# Substitutions in a minibinder against a Bacteroidales transposase

The target is the transposase IS204/IS1001/IS1096/IS1165 DDE domain-containing protein from Bacteroidales.

Target sequence: MNWNQLSHAEEWILFEKNIDPYVGIDEVSLSQGELYTILINKEKKGRSGSIIAIIKGTNIRTVTSVLLKLSRRRHFQVRKITLDMAPNMEQTARICFTAARRVTDRFHVQKLAYEAVQEMKVKAR

Starting binder sequence: DEEEKKRASAAMEAIIRSIARQAVDEEEEAKDEEEIAEAIEEIEAQYQFLLAMLKEVNKGKKKDKPNKRLIKVLEKALEILFKLLQKLKKKKS

In silico complex, binder last:
Amino acid sequence: MNWNQLSHAEEWILFEKNIDPYVGIDEVSLSQGELYTILINKEKKGRSGSIIAIIKGTNIRTVTSVLLKLSRRRHFQVRKITLDMAPNMEQTARICFTAARRVTDRFHVQKLAYEAVQEMKVKAR
Amino acid sequence: DEEEKKRASAAMEAIIRSIARQAVDEEEEAKDEEEIAEAIEEIEAQYQFLLAMLKEVNKGKKKDKPNKRLIKVLEKALEILFKLLQKLKKKKS
Repeated sequence: MNWNQLSHAEEWILFEKNIDPYVGIDEVSLSQGELYTILINKEKKGRSGSIIAIIKGTNIRTVTSVLLKLSRRRHFQVRKITLDMAPNMEQTARICFTAARRVTDRFHVQKLAYEAVQEMKVKAR
Repeated sequence: DEEEKKRASAAMEAIIRSIARQAVDEEEEAKDEEEIAEAIEEIEAQYQFLLAMLKEVNKGKKKDKPNKRLIKVLEKALEILFKLLQKLKKKKS
């Protein structure tokens, strides 16, 4: 049993290679109210490589501690962040991606869901 | 708030499917021993994350409609990841 590997993997995943200058940050819930913070590559539009990070929880310290594991180059690579009106999403973006412009935009995850459904219909697996 | 629950469930389902699709690409792109070992480690981490998520969802009532659909999406994604790991391990040896 790999305690450290299991603990890390159960709480968050970073897809560092999926970072591009245009990123979205949002919260997504499970049906029972468990919240996850998701970082998406806006340029991928739901295709492979769209998920940059998924983190269990929305606590600012928890989320920033994970996102700060990204290399310094990756932090500077992000130039524009879209987010909804949630105050902790704005603060997270401000802490983790100081060079990025923050822009309010809704429905990030709904667009990802729509695009993923259309892609699945075409691939038919 | 039934509509909001449906949107949240659909959003998470899309995220899970995107993770699985990326894993398919990672397996396909891994050619040399280093790339194959890296892909195995990444997909194992993805598998553990989705398994942990499935455990969280199973703590809820199985009768809830959104839970049943999300469980099926998670189980399918885990099946895909497991098969990819088998393929990668065959490539390694």

All structures and effects on binding described here come from computation, not experiment.

## Design 1

With the starting binder as the reference, what does E26L+F49K do?

Result: Predicted affinity is far lower. Binder F49, on helix 2, normally nestles among target A9, E10, E11, W12, I13, Y36 and I54, while E26 on helix 1 has no lasting contact. The variant cannot be placed reliably. Burying a charged lysine in that largely nonpolar pocket is the likely problem, though the substitutions are not tested separately.

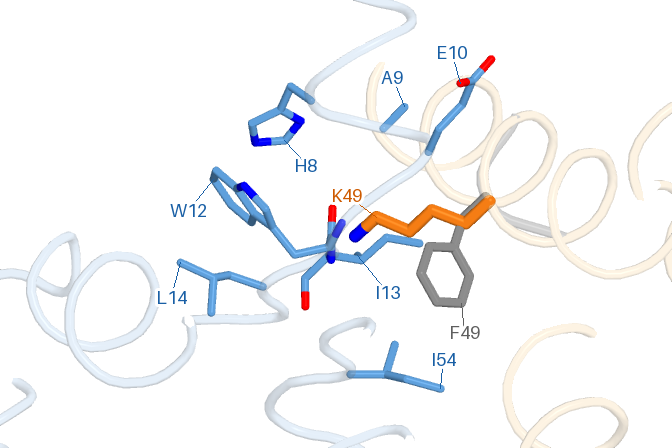
F49K overlaid on the reference pose, with the old side chain gray, the new one orange and target residues, including W12, I13 and I54, blue. Only one of the repeated predictions is pictured each time, with dashes for its possible hydrogen bonds; the description keeps to bonds found in a majority of the models.

## Design 2

How does A52Y+K61R compare with the starting binder?

Result: It scores far below the reference. Binder A52 on helix 2 rests against target E10, and loop residue K61 only grazes target Q32. No dependable binding mode emerges for the variant. Tyrosine may be too large for alanine's place, but K61R could also contribute.

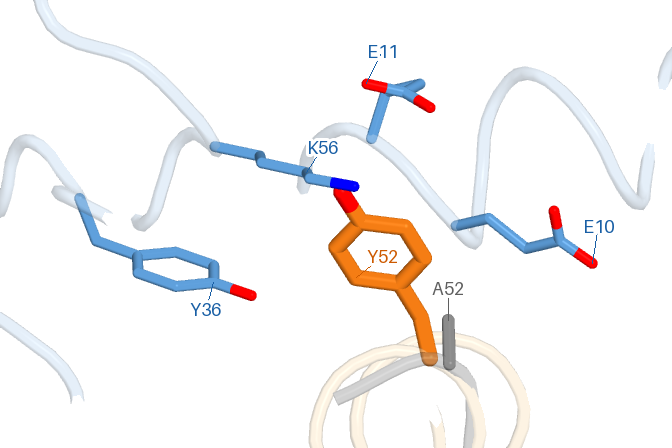
A52Y overlaid on the reference pose, near target E10, E11, Y36 and K56.

## Design 3

What is the effect of Q48M, on helix 2?

Result: The substitution is expected to reduce affinity greatly. Binder Q48 lightly brushes target L6, A9 and E10. Methionine replaces its polar amide with a flexible, nonpolar end, but the variant's placement is uncertain, and the contacts do not explain so large a loss.

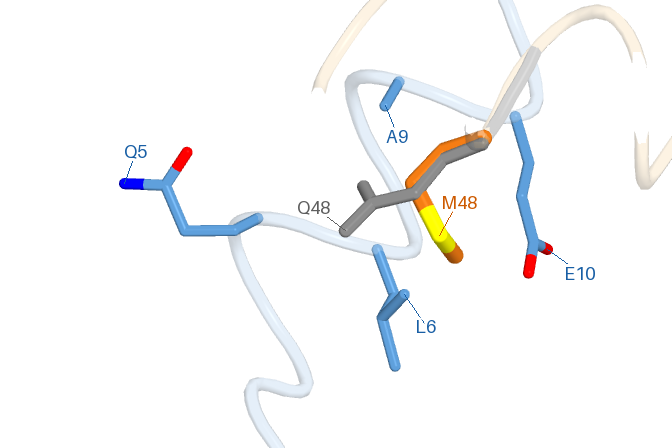
Q48M superimposed on the reference pose, beside target Q5, L6, A9 and E10.

## Design 4

How does the binder respond to I15Y, on helix 1?

Result: The design is far inferior by the score. Binder I15 fits against a hydrophobic patch of target V28, I38 and I51. With tyrosine, no convincing complex is predicted, suggesting that the patch cannot accommodate a large ring with a polar hydroxyl.

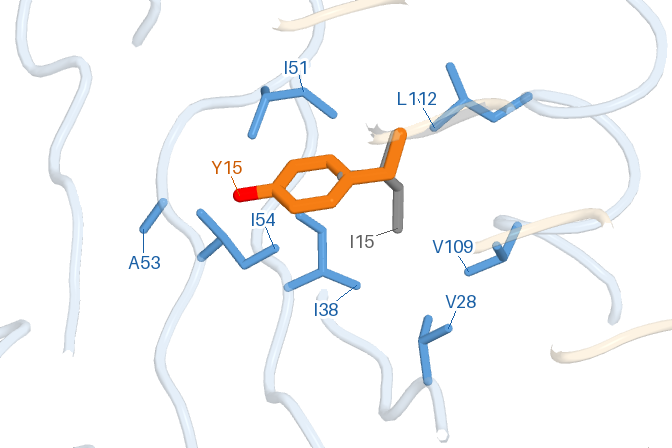
I15Y overlaid on the reference pose, among target V28, I38, I51 and V109.

## Design 5

Where does D25E+A45L stand against the reference?

Result: Predicted affinity is about the same, and the starting binder remains the reference. On helix 1, E25 preserves the hydrogen bond from D25 to target S48. On helix 2, A45 skims target A9 and I13, whereas L45 sits against target Q5, H8 and A9. Binder N67 loses its hydrogen bond to target S31, so gains and losses may cancel.

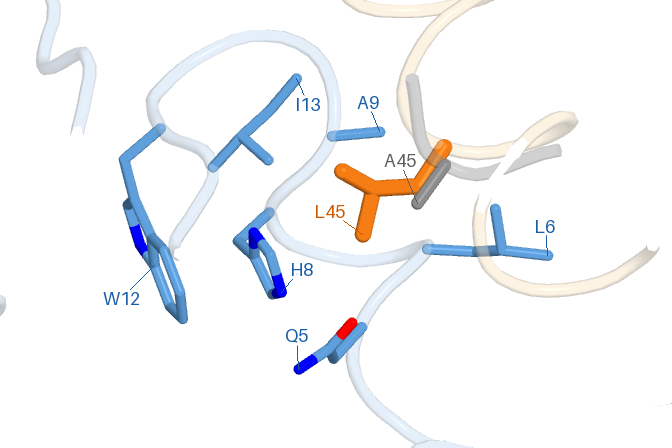
A45L with target Q5, H8, A9 and I13.

## Design 6

What happens with E41Y+G60K?

Result: This design scores above the reference and replaces it. Binder E41 on helix 2 has no stable contact, while Y41 just reaches target Q5 and L6. In the loop, G60 grazes target Q32, and K60 grazes target E34. Elsewhere, binder I15 gains contact with target V109 and binder D64 settles against target Q32, although binder N67 loses its hydrogen bond to target S31. The direct contacts are too faint to explain the gain, and neither substitution can be credited alone.

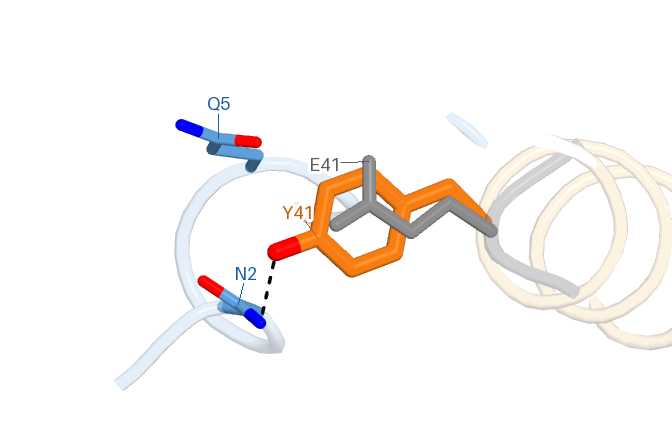
E41Y beside target N2 and Q5.

## Design 7

With E41Y+G60K carried forward, what does Q48I do?

Result: It is expected to enhance affinity, and the reference now carries E41Y+Q48I+G60K. Where binder Q48 only brushes target A9 and E10, I48 lies firmly against both and against target L6. Binder V57 gains a backbone hydrogen bond to target Q32 as binder D64 lets go of that residue. Since methionine fares so poorly here, albeit in the starting binder, the benefit probably comes from isoleucine's compact, branched shape and not from hydrophobicity alone.

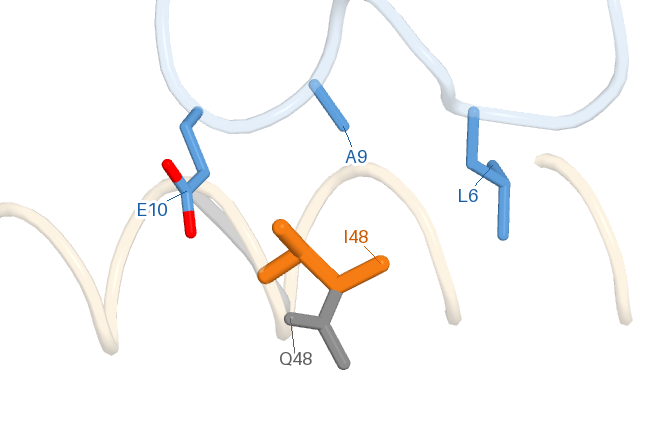
Q48I with target L6, A9 and E10.

## Design 8

How does F49H compare with this reference?

Result: Predicted affinity is much lower. Binder F49 is surrounded by target A9, E11, W12, I13, Y36 and I54, and the histidine variant has no reliable placement. Histidine keeps an aromatic ring but is smaller and more polar, so aromaticity alone appears insufficient for this pocket.

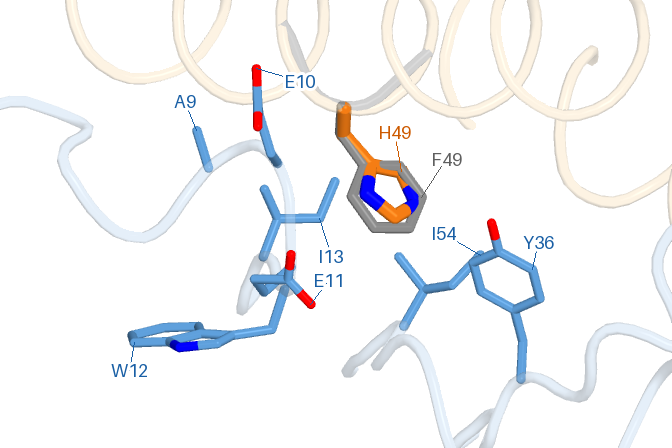
F49H superimposed on the reference pose, among target W12, I13, Y36 and I54.

## Design 9

What follows from K5Q+S9R, near the start of helix 1?

Result: The design scores level with the reference and is not kept. Neither original residue engages the target steadily. Binder Q5 now meets target S31, and R9 skims target L30 and S31. Among other shifts, binder N67 gains a hydrogen bond to target S31, and binder L70 meets target L30 while E56 and V57 withdraw from it. Contacts seem to be redistributed without net benefit.

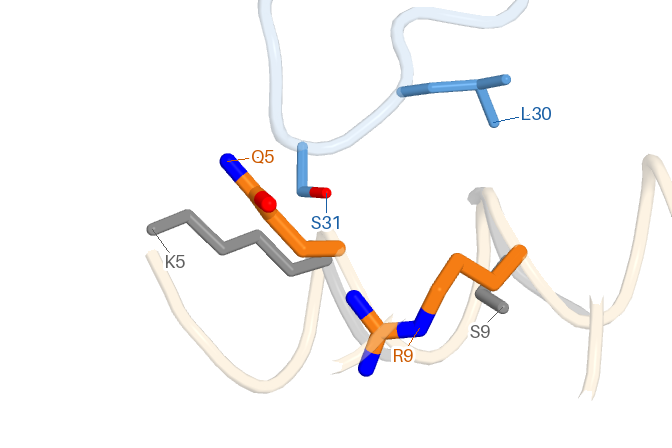
K5Q+S9R near target L30 and S31.

## Design 10

How does A45I+F49H, both on helix 2, fare?

Result: It scores far below the reference. Binder A45 has only glancing contact with target L6, A9 and I13, next to the pocket that holds F49. The variant cannot be positioned with confidence. F49H alone produces a large loss, and a bigger hydrophobic neighbor does not rescue it.

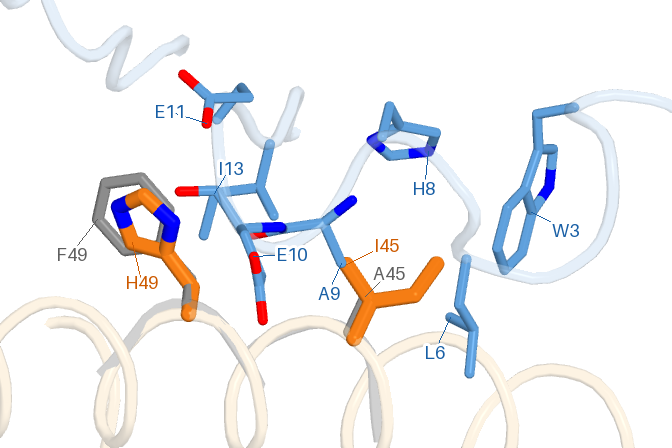
A45I+F49H overlaid on the reference pose, near target L6, A9, E11 and I13.

## Design 11

What does Q22T+E42I do to predicted affinity?

Result: It is lower. Binder Q22 on helix 1 lies against target F15 and hydrogen-bonds to target N18. The shorter T22 gives up both and bonds to the backbone of target G49. On helix 2, I42 just reaches target F15, where E42 has no steady partner. The backbone bond from binder V57 to target Q32 also disappears. Losing glutamine's reach is a plausible cause, though it is not isolated.

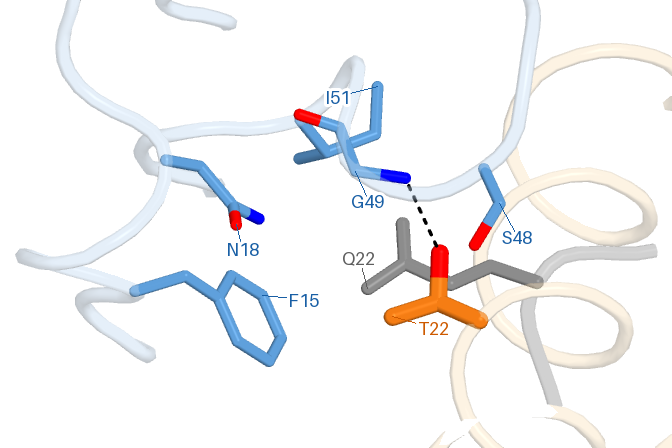
Q22T with target F15, N18 and G49.

## Design 12

What is the effect of K60I, in the loop after helix 2?

Result: By the score, the design is far inferior. Binder K60 only grazes target Q32 in the current reference, whereas I60 presses against target S31, Q32 and G33. Binder E56 loses close contact with target L30 and E34, and V57 loses its backbone bond to target Q32. A branched hydrophobe against this polar loop may dislodge its neighbors in a way that glycine or flexible lysine does not.

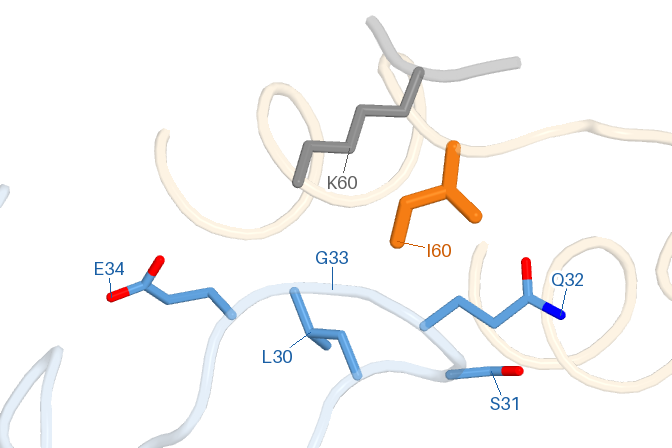
K60I beside target S31, Q32, G33 and E34.

## Design 13

Where does A14F+E42I fall relative to the reference?

Result: The two score about equally, so the reference stands. Binder A14 on helix 1 touches target A113, and F14 extends this to target G46, L112 and A116. Binder I42, like E42, has no lasting contact, while Q46 gains one with target I13. The site seems to have room for a ring without rewarding it. The tolerance of E42I here also points toward Q22T as the liability in design 11.

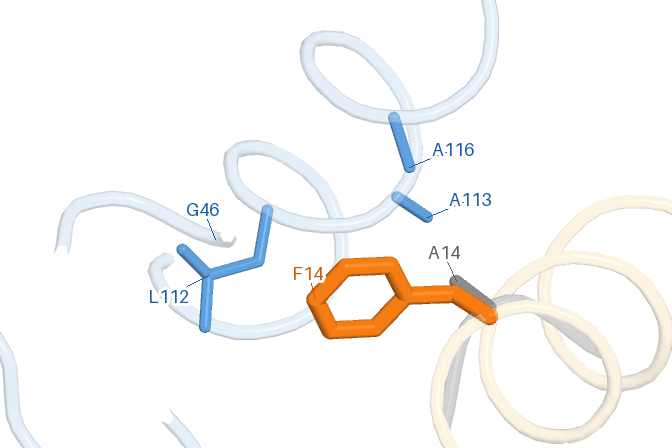
A14F among target G46, L112, A113 and A116.

## Design 14

How does F49L+M53I, on helix 2, compare?

Result: The pair is expected to reduce affinity. Binder L49 retains target I13 and I54 but loses the ring's contacts with A9, E11, W12 and Y36. Binder I53 keeps the contact M53 makes with target Y36 and adds target L30. Among other changes, binder I48 parts from target L6. Leucine probably suits the pocket's chemistry but underfills it, which would fit a milder loss than with lysine or histidine. The share due to M53I is unknown.

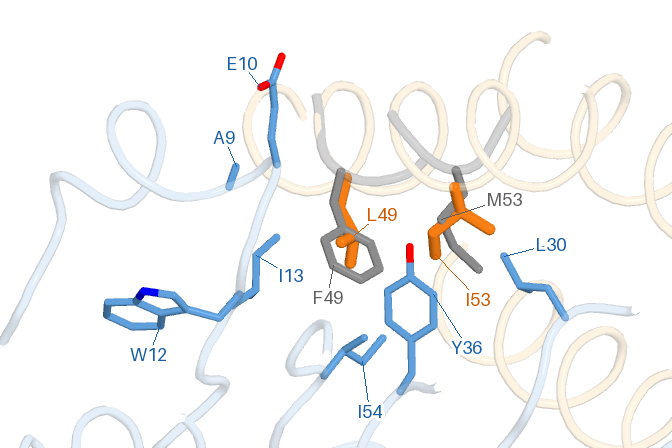
F49L+M53I with target W12, I13, L30, Y36 and I54.

## Design 15

What comes of R21A+V57A?

Result: Predicted affinity is essentially unchanged, and neither substitution is kept. On helix 1, binder R21 forms a salt bridge with target E119, while A21 touches target S48 instead. On helix 2, A57 retains the contact of V57 with target L30 but not its backbone bond to target Q32. Binder S18 and L70 gain contacts with target I51 and L30, respectively. The lost polar interactions may be minor, or the new contacts may compensate.

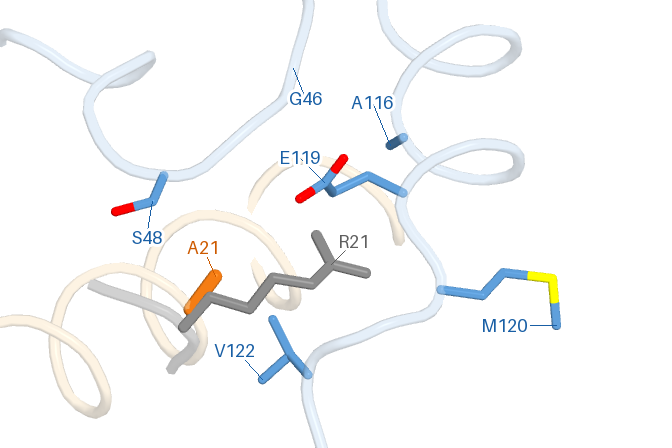
R21A near target S48, E119 and M120.

## Design 16

What does K5Q do on its own?

Result: It scores on a par with the reference, which is retained. Neither lysine nor glutamine at this helix 1 position holds a steady contact, so the one with target S31 in design 9 does not recur. The charge here appears to matter little.

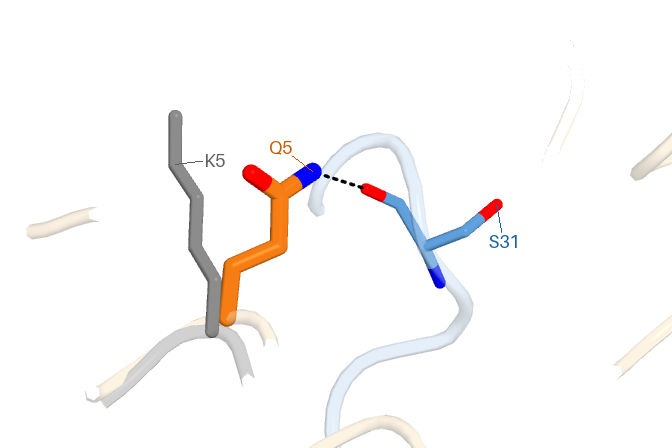
K5Q with target S31.

## Design 17

How does A14V+E44R fare?

Result: No real change in affinity is predicted, and the reference stays. On helix 1, binder V14 touches target A116 where A14 touches A113. On helix 2, R44 lies against target L6 just as E44 does, suggesting that this contact uses the side chain's carbon stem regardless of charge. Binder R17 loses contact with target M120 at no evident net cost.

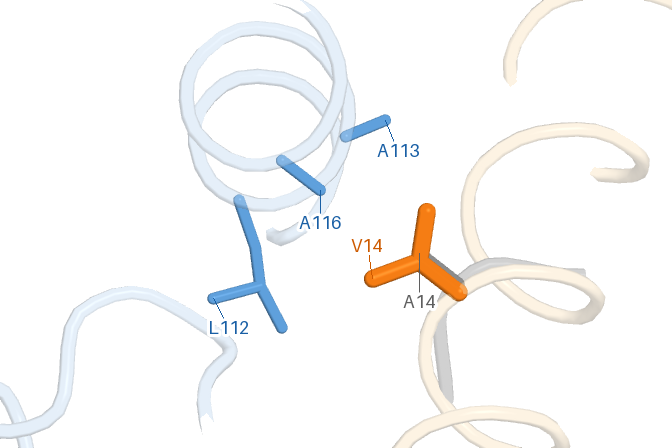
A14V beside target L112, A113 and A116.

## The best design

Design 7, carrying E41Y+Q48I+G60K, is the best overall. It is superior to the starting binder by the score, and its interface is predicted with confidence.

Final binder sequence: DEEEKKRASAAMEAIIRSIARQAVDEEEEAKDEEEIAEAIYEIEAQYIFLLAMLKEVNKKKKKDKPNKRLIKVLEKALEILFKLLQKLKKKKS

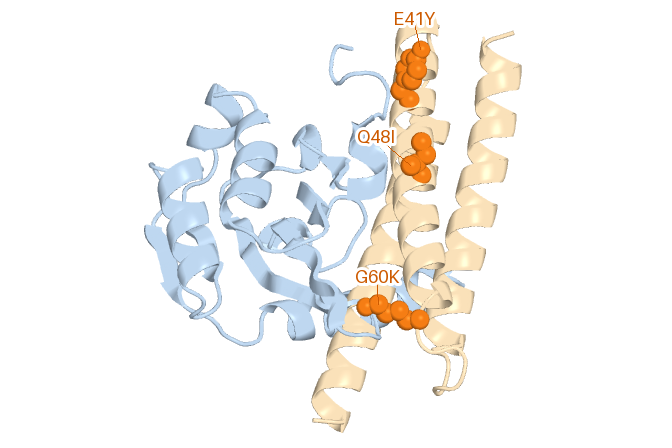
The whole final complex, with the target pale blue, the binder pale orange and the side chains of E41Y+Q48I+G60K as orange spheres.

## What this target wants from a binder

The predictions favor closely fitted hydrophobic side chains on helices 1 and 2. The clearest case is phenylalanine at binder position 49, in the pocket lined by target W12, I13, Y36 and I54. Isoleucine is favored at position 48, against target L6, A9 and E10, and at position 15, against target I38 and I51. Binder M12 and M53 add nonpolar contact around target Y36, though neither is tested alone.

Around this core, paired substitutions suggest keeping a long polar glutamine at position 22, for target F15 and N18, and a small alanine at 52. Binder Y41 and K60 are favored as a pair. Positions 5, 9, 14, 21, 25, 44 and 57 tolerate the substitutions tried, as 45 tolerates leucine, without predicted gain.

The predictions argue against charged, polar or smaller residues at 49, tyrosine at 15, methionine at 48 and isoleucine at 60. Extra contact alone does not raise predicted affinity: a side chain appears to help when it fits its site and leaves the core undisturbed.